# Substitutions in a minibinder against a Fretibacterium DUF1659 protein

The starting design is a helical minibinder of 80 residues, which lies across a helix and the neighbouring strands of its target, a DUF1659 domain-containing protein from Fretibacterium. All structures and binding changes described here are computed predictions, not measurements.

Target sequence: MAVVENARRSGVSVKLNAGNDLLTGRMIVKSCSLGKIKPEADAEKVMRIVDLLAAVLEYPAVRVERTEVRSLEKV

Starting binder: NNSAEYKKKLFIKEGKKVFKEALKSMNDIQKKAAKEAFKVFVEIIKKYDSDKIEKMSEKEIKKLAREVMEAFIDLMVPNQ

The predicted pose of the binder on its target:
Amino acid sequence: MAVVENARRSGVSVKLNAGNDLLTGRMIVKSCSLGKIKPEADAEKVMRIVDLLAAVLEYPAVRVERTEVRSLEKV
Amino acid sequence: NNSAEYKKKLFIKEGKKVFKEALKSMNDIQKKAAKEAFKVFVEIIKKYDSDKIEKMSEKEIKKLAREVMEAFIDLMVPNQ
């Protein structure tokens, strides 16, 4: 019995440093969604959009997160 | 601030030109994905801002808008 794993479209978000909370001193993190991307899109293409957007985004990025879903099927 | 708002509209207008041109060669599945890509493009520039955009020339805004819209299409629209 063989099992195949198929990548599905993934969601990408950019986490932005929006400064520190005046009461707690903790970093305020804002999330900017880049939508759902093709499963074959590589991380370098994702980071190119993030680099391009740095020219217009108010806050600097602290990380980029990609949430992937994969289906498992018996063949 | 009027200058930033004008430039945000210019950014969206240029991205829309890229989006409309891309639609001409797309099937229905691709068009649906492209419309989603344009929605994300618009939401990003509407919410994230103004001081950086105000400092950019119109030429720089148009170039960046085209590059960002093309990159979203590349990432989100399936190949045929």

The binder's fourth helix provides much of the contact. Its Leu64, Val68, Ala71, Phe72 and Leu75 cover a hydrophobic surface that includes target Leu34, Ile37, Ile49, Leu52 and Leu53, while its Asp74 pairs with target Lys45. From the second helix, Val40 and Ile44 rest on the target strand at Leu34 and Cys32. From the third, Lys52 reaches the end of the target helix. This design is the first reference, and each variant is compared with the reference current at that point.

1. Alanine 71 to phenylalanine enlarges a fourth-helix residue that sits against target Ile49. The model predicts essentially unaltered binding, so the reference stays. The ring keeps Ile49 and reaches target Arg48, while contacts around binder Lys47, Tyr48 and Lys52 rearrange. There seems to be room for bulk here, with no net reward.

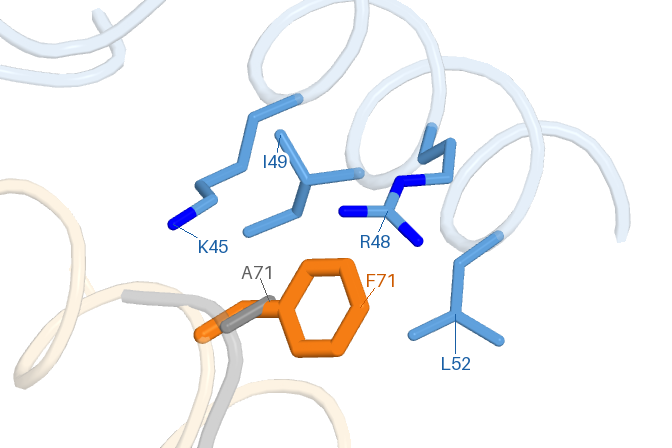
Alanine 71 to phenylalanine, with the old side chain in gray, the new one in orange, and target Lys45, Arg48, Ile49 and Leu52 in blue. Each close-up shows one of several predicted models, with close polar atoms joined by dashes; the description keeps to bonds found in a majority of the models.

2. Asparagine 79 to aspartate puts a charge in the binder's tail, where the amide only grazes target Lys38. The substitution is expected to tighten binding, and this variant becomes the reference. Asp79 forms a salt bridge with Lys38, the likely source of the gain, since the side chain acquires a complementary charge with almost no change in shape.

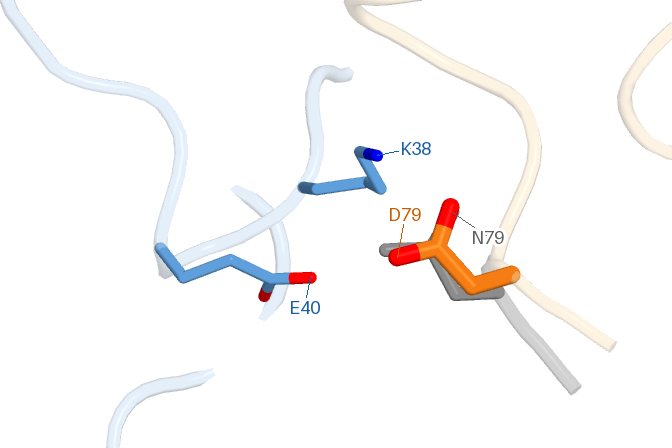
Asparagine 79 to aspartate, with target Lys38 and Glu40.

3. Isoleucine 44 to lysine replaces a second-helix residue lodged against target Cys32 and Leu53. For binding, this is predicted to be harmful, and it is not kept. The lysine retains Cys32 and hydrogen-bonds to the backbone of target Ser33 but loses Leu53, and binder Tyr48 trades its contacts around the strand for ones on the target helix. A polar bond probably cannot repay the disturbed hydrophobic packing.

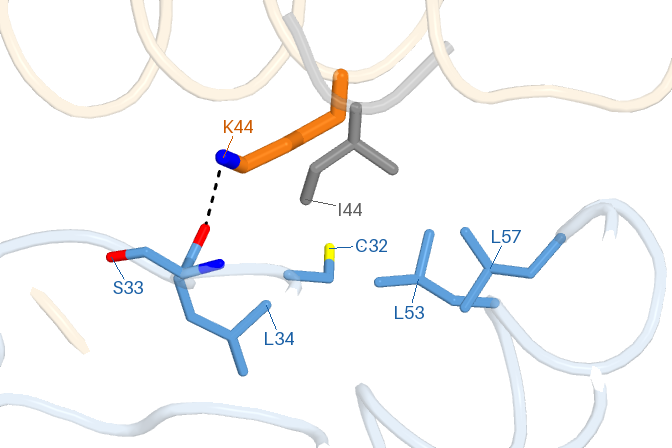
Isoleucine 44 to lysine, with target Cys32, Ser33, Leu34, Leu53 and Leu57.

4. Methionine 76 to tryptophan alters the end of the fourth helix, where the side chain lies on target Lys36 and Ile37 and the backbone bonds to target Arg9. After this change, the binder is predicted to bind far more loosely, and the reference stands. Of those partners the tryptophan keeps only Ile37. Binder Val68 and Phe72 also lose some packing, and the Asp79 salt bridge opens, suggesting that the broad indole fits poorly and unsettles the helix.

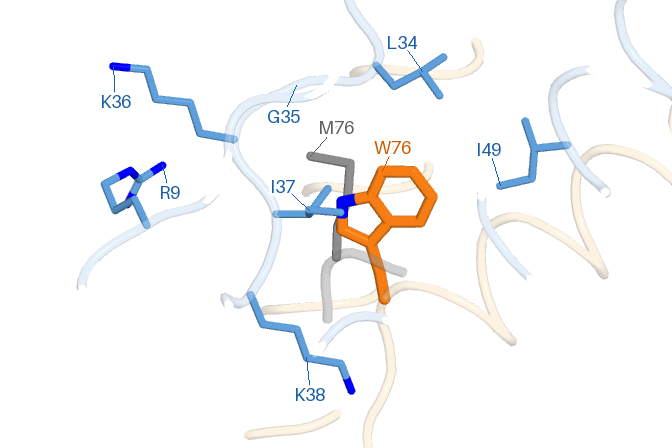
Methionine 76 to tryptophan, with target Arg9, Leu34 through Lys38, and Ile49.

5. Methionine 76 to tyrosine places a different aromatic at the same site on target Lys36 and Ile37. The model reports improved binding, making this the reference, with Asp79 carried along. Tyr76 preserves the methionine's contacts, adds packing against target Gly35, and hydrogen-bonds to the backbone of Leu34 and Lys36. A flat ring tipped with a hydroxyl appears well matched to this stretch of strand. The gain comes even though the Asp79 salt bridge is lost.

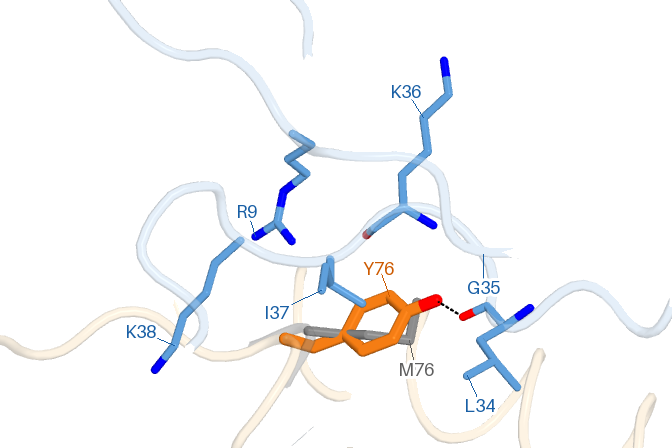
Methionine 76 to tyrosine, with target Arg9 and Leu34 through Lys38.

6. Glutamate 5 to lysine reverses a charge in the first helix, at a position with no consistent target contact. The substitution is expected to make no real difference to binding and is left out. The lysine finds no lasting partner either, which is presumably why the sign of the charge matters so little.

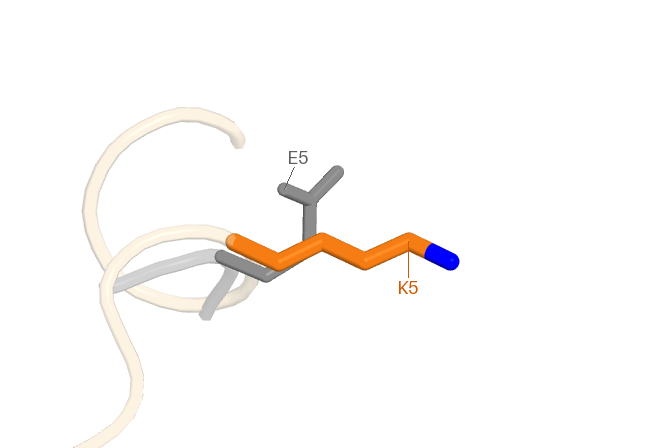
Glutamate 5 to lysine, with no target residue near enough to be drawn.

7. Tyrosine 76 to arginine exchanges the ring lying along target Gly35, Lys36 and Ile37 for a flexible, charged chain. The computed effect on binding is unfavorable, so tyrosine stays. Arginine still hydrogen-bonds to the backbone of target Leu34 and Lys36, but the packing and the bond to Arg9 disappear. Polar bonds to the strand therefore seem to be only part of what tyrosine offers.

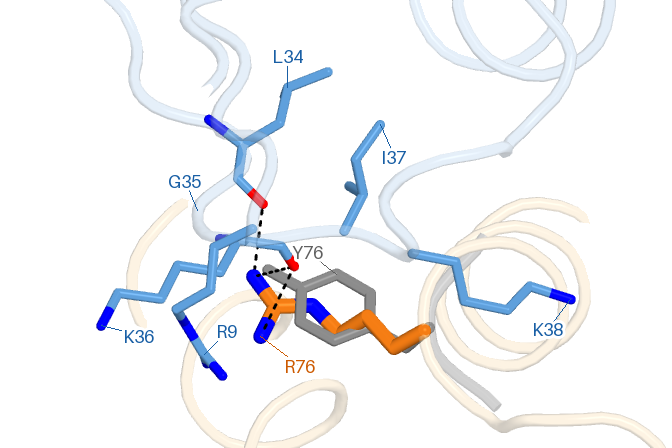
Tyrosine 76 to arginine, with target Arg9 and Leu34 through Lys38.

8. Valine 77 to methionine changes the loop just past the fourth helix, at a residue whose backbone bonds to target Lys38. With methionine here, predicted binding is much weaker, and the variant is dropped. That bond survives, but binder Asp74 and Leu75 lose their backbone bonds to Lys38, and Tyr76 loses its bond to target Arg9. Salt bridges from binder Glu36 to Arg9 and Asp79 to Lys38 do not compensate. The branched valine may hold the local backbone in the shape these hydrogen bonds require.

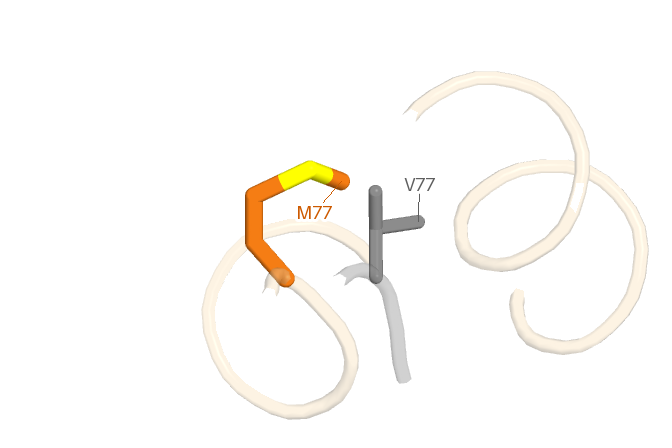
Valine 77 to methionine, with no target residue close enough to appear.

9. Leucine 75 to methionine modifies a fourth-helix residue nestled among target Ile37, Lys45, Val46 and Ile49. Modelled binding is about the same, and the reference keeps leucine. Methionine gives up Lys45, picks up target Leu34 and maintains the backbone bond with Lys38. The pocket apparently accepts another hydrophobic side chain of similar size.

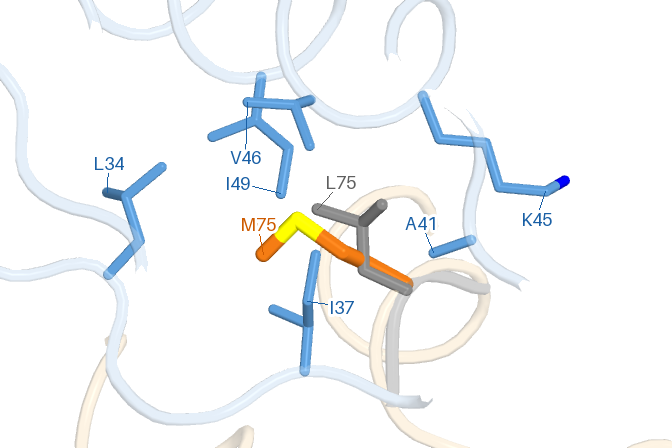
Leucine 75 to methionine, with target Leu34, Ile37, Ala41, Lys45, Val46 and Ile49.

10. Lysine 52 to isoleucine replaces a third-helix residue that leans on target Ala55 and Val56 and hydrogen-bonds to the backbone of Ala54 and Leu57. This is expected to weaken binding greatly, so lysine is retained. Isoleucine only brushes Ala55 and Leu57, binder Asp51 comes close to the like-charged target Glu58, and contacts are lost as far away as binder Leu64 and Tyr76. The lysine's amino group probably caps the free carbonyls at the end of the target helix, which a hydrocarbon cannot do.

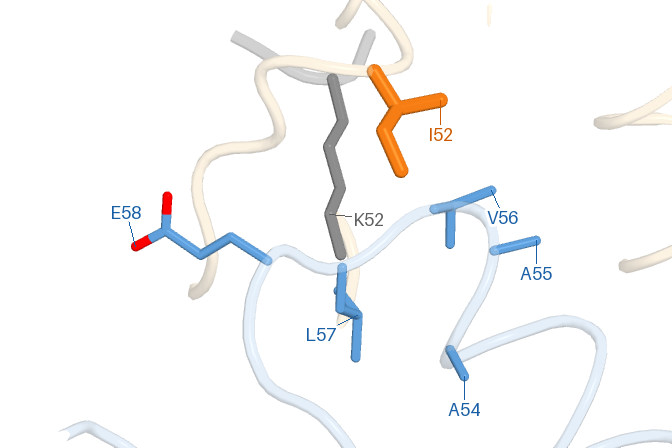
Lysine 52 to isoleucine, with target Ala54 through Glu58.

11. Tyrosine 48 to alanine trims the loop between the second and third helices. The ring contacts target Leu16, Ser31, Cys32 and Leu57 in the starting design, but in the current reference it merely skims Val56. The substitution is predicted to benefit binding, and it joins Tyr76 and Asp79 in the new reference. Ala48 settles against target Val56, as does binder Ile53. Removing a large, poorly engaged ring may let this corner of the binder sit closer.

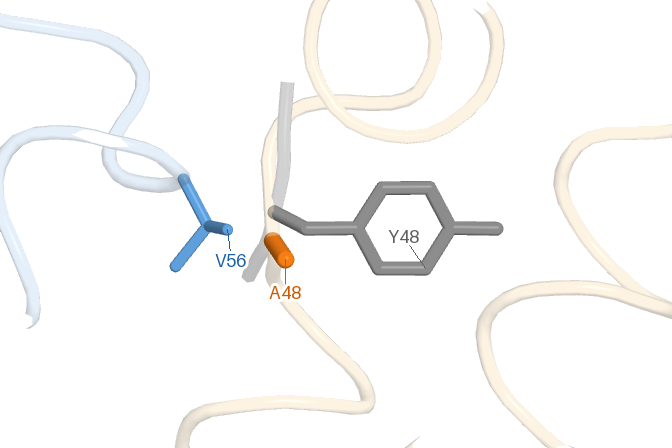
Tyrosine 48 to alanine, with target Val56.

12. Phenylalanine 72 to aspartate puts an acid in the fourth helix where a ring covers target Leu34 and Ile49. Afterwards the binder is predicted to bind much as before, and the reference is unchanged. Aspartate keeps only Ile49, which binder Val68 now also touches, while binder Tyr76 loses target Gly35. A charge beside this hydrophobic surface would ordinarily be costly, and the contacts do not explain the tolerance.

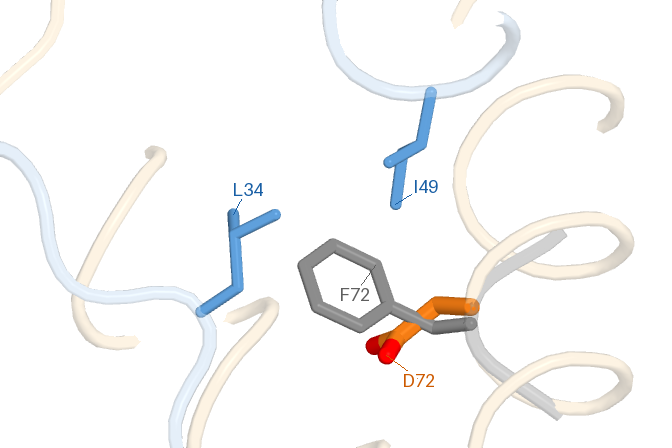
Phenylalanine 72 to aspartate, with target Leu34 and Ile49.

13. Glutamate 67 to asparagine shortens and neutralizes a fourth-helix residue that pairs with target Arg48 and touches Leu52. The model gives essentially unchanged binding, and glutamate stays. Asparagine holds the Leu52 contact without the salt bridge. That ion pair probably contributes little, as is common where water competes for both charges.

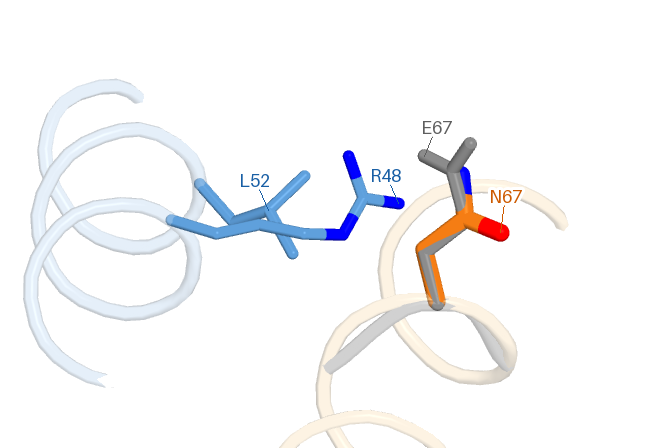
Glutamate 67 to asparagine, with target Arg48 and Leu52.

14. Leucine 64 to isoleucine moves the branch point of a fourth-helix side chain resting on target Leu52. This is expected to leave binding about where it is, and it is not adopted. Isoleucine makes only glancing contact with target Leu52 and Ala55. Elsewhere, binder Phe11 reaches target Val56 and binder Asp49 approaches the like-charged target Glu58, so small gains and losses may cancel.

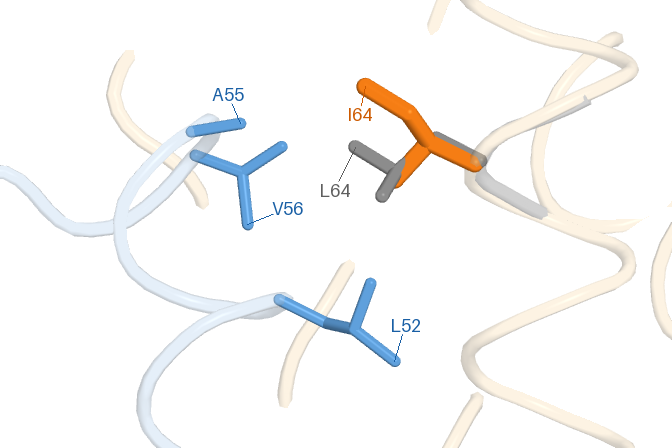
Leucine 64 to isoleucine, with target Leu52, Ala55 and Val56.

15. Tyrosine 76 to aspartate puts a short acid in place of the ring that engages the target strand from Leu34 to Ile37. The predicted effect on binding is detrimental, and tyrosine remains. Aspartate retains target Ile37 and the backbone bond to Arg9 but loses the other strand contacts, and binder Leu75 loses its backbone bond with target Lys38. The side chain is probably too short, and its carboxylate cannot donate a hydrogen bond as the hydroxyl can.

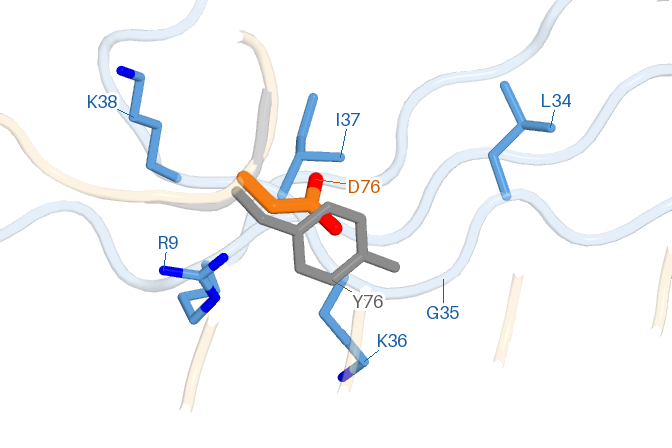
Tyrosine 76 to aspartate, with target Arg9 and Leu34 through Lys38.

16. Aspartate 49 to glycine removes the side chain of a loop residue that touches target Glu58 and shares a backbone hydrogen bond with Val56. With glycine, the binder is expected to bind as before, so the reference holds. The backbone bond persists, while the Glu58 contact goes and binder Ile53 leaves Val56. This position seems to work mainly through its main chain.

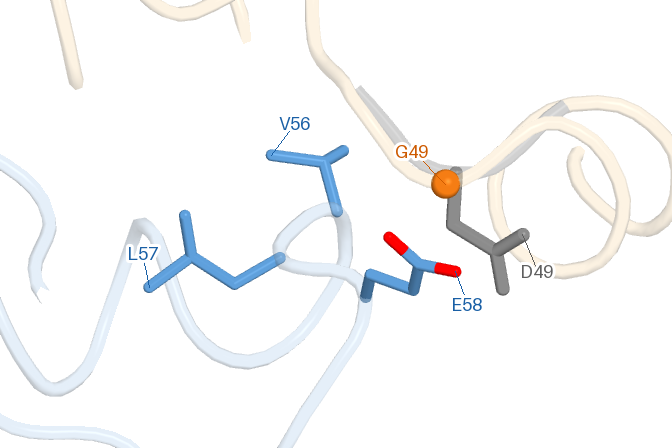
Aspartate 49 to glycine, with target Val56, Leu57 and Glu58.

17. Valine 68 to alanine shrinks a fourth-helix residue seated on target Leu52 and Leu53. For computed binding the change is of little consequence, and it is not carried forward. Alanine scarcely reaches target Ile49 and Leu52, and binder Phe72 loses target Leu34. The thinner packing does not account for the neutral result, though the rest of the interface may be enough to hold the helix in place.

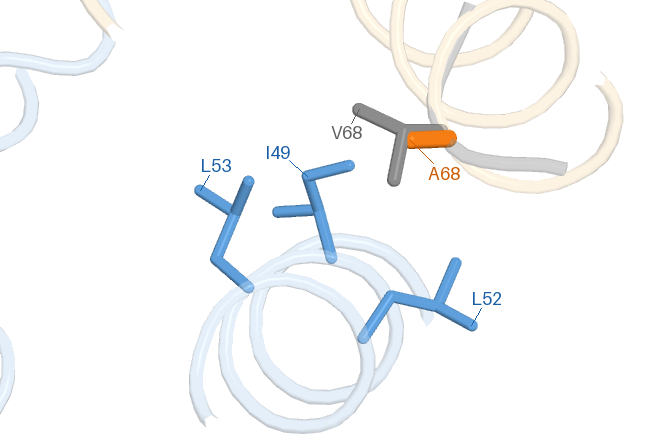
Valine 68 to alanine, with target Ile49, Leu52 and Leu53.

The best design overall is variant 11, which combines tyrosine 48 to alanine, methionine 76 to tyrosine and asparagine 79 to aspartate. It ranks far above the start in predicted binding, and its interface is modelled with confidence.

Final binder: NNSAEYKKKLFIKEGKKVFKEALKSMNDIQKKAAKEAFKVFVEIIKKADSDKIEKMSEKEIKKLAREVMEAFIDLYVPDQ

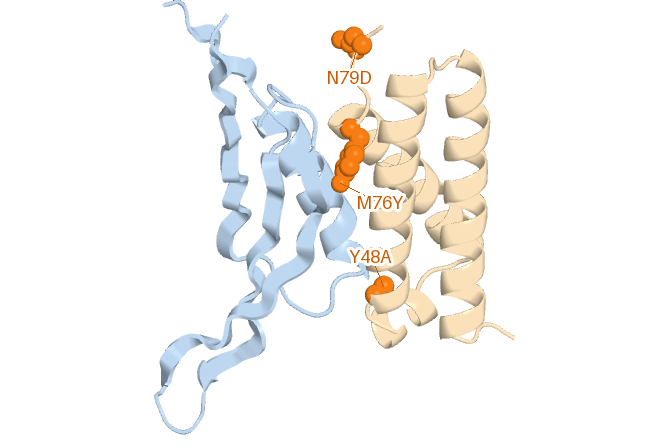
The whole final complex, with the target in pale blue, the binder in pale orange, and the side chains that differ from the start as orange spheres.

Against this target, the predictions favor a binder that covers the hydrophobic surface and secures both ends of it with hydrogen bonds, many of them to the target's backbone. At one end, binder position 76 does best with tyrosine, which both packs along the strand and bonds to it; methionine, arginine and aspartate do less well, and tryptophan carries a large penalty. Beside it, valine at 77 appears to support the backbone bonds to target Lys38, and methionine there is best avoided. Aspartate is preferred to asparagine at 79, although its salt bridge does not persist in the final model. At the other end, the predictions favor lysine at binder position 52 to cap the target helix, and a small residue such as alanine at 48 against target Val56.

Between these ends, binder position 44 is better as a hydrophobic isoleucine than as a lysine, and 75 accepts leucine or methionine. Binder positions 49, 64, 67, 68, 71 and 72 each tolerate the substitution tried, though only singly tested and without gain. The largest predicted losses come from changes at 52, 76 and 77 that also disturb contacts beyond the substituted residue, so these are the positions to preserve most carefully.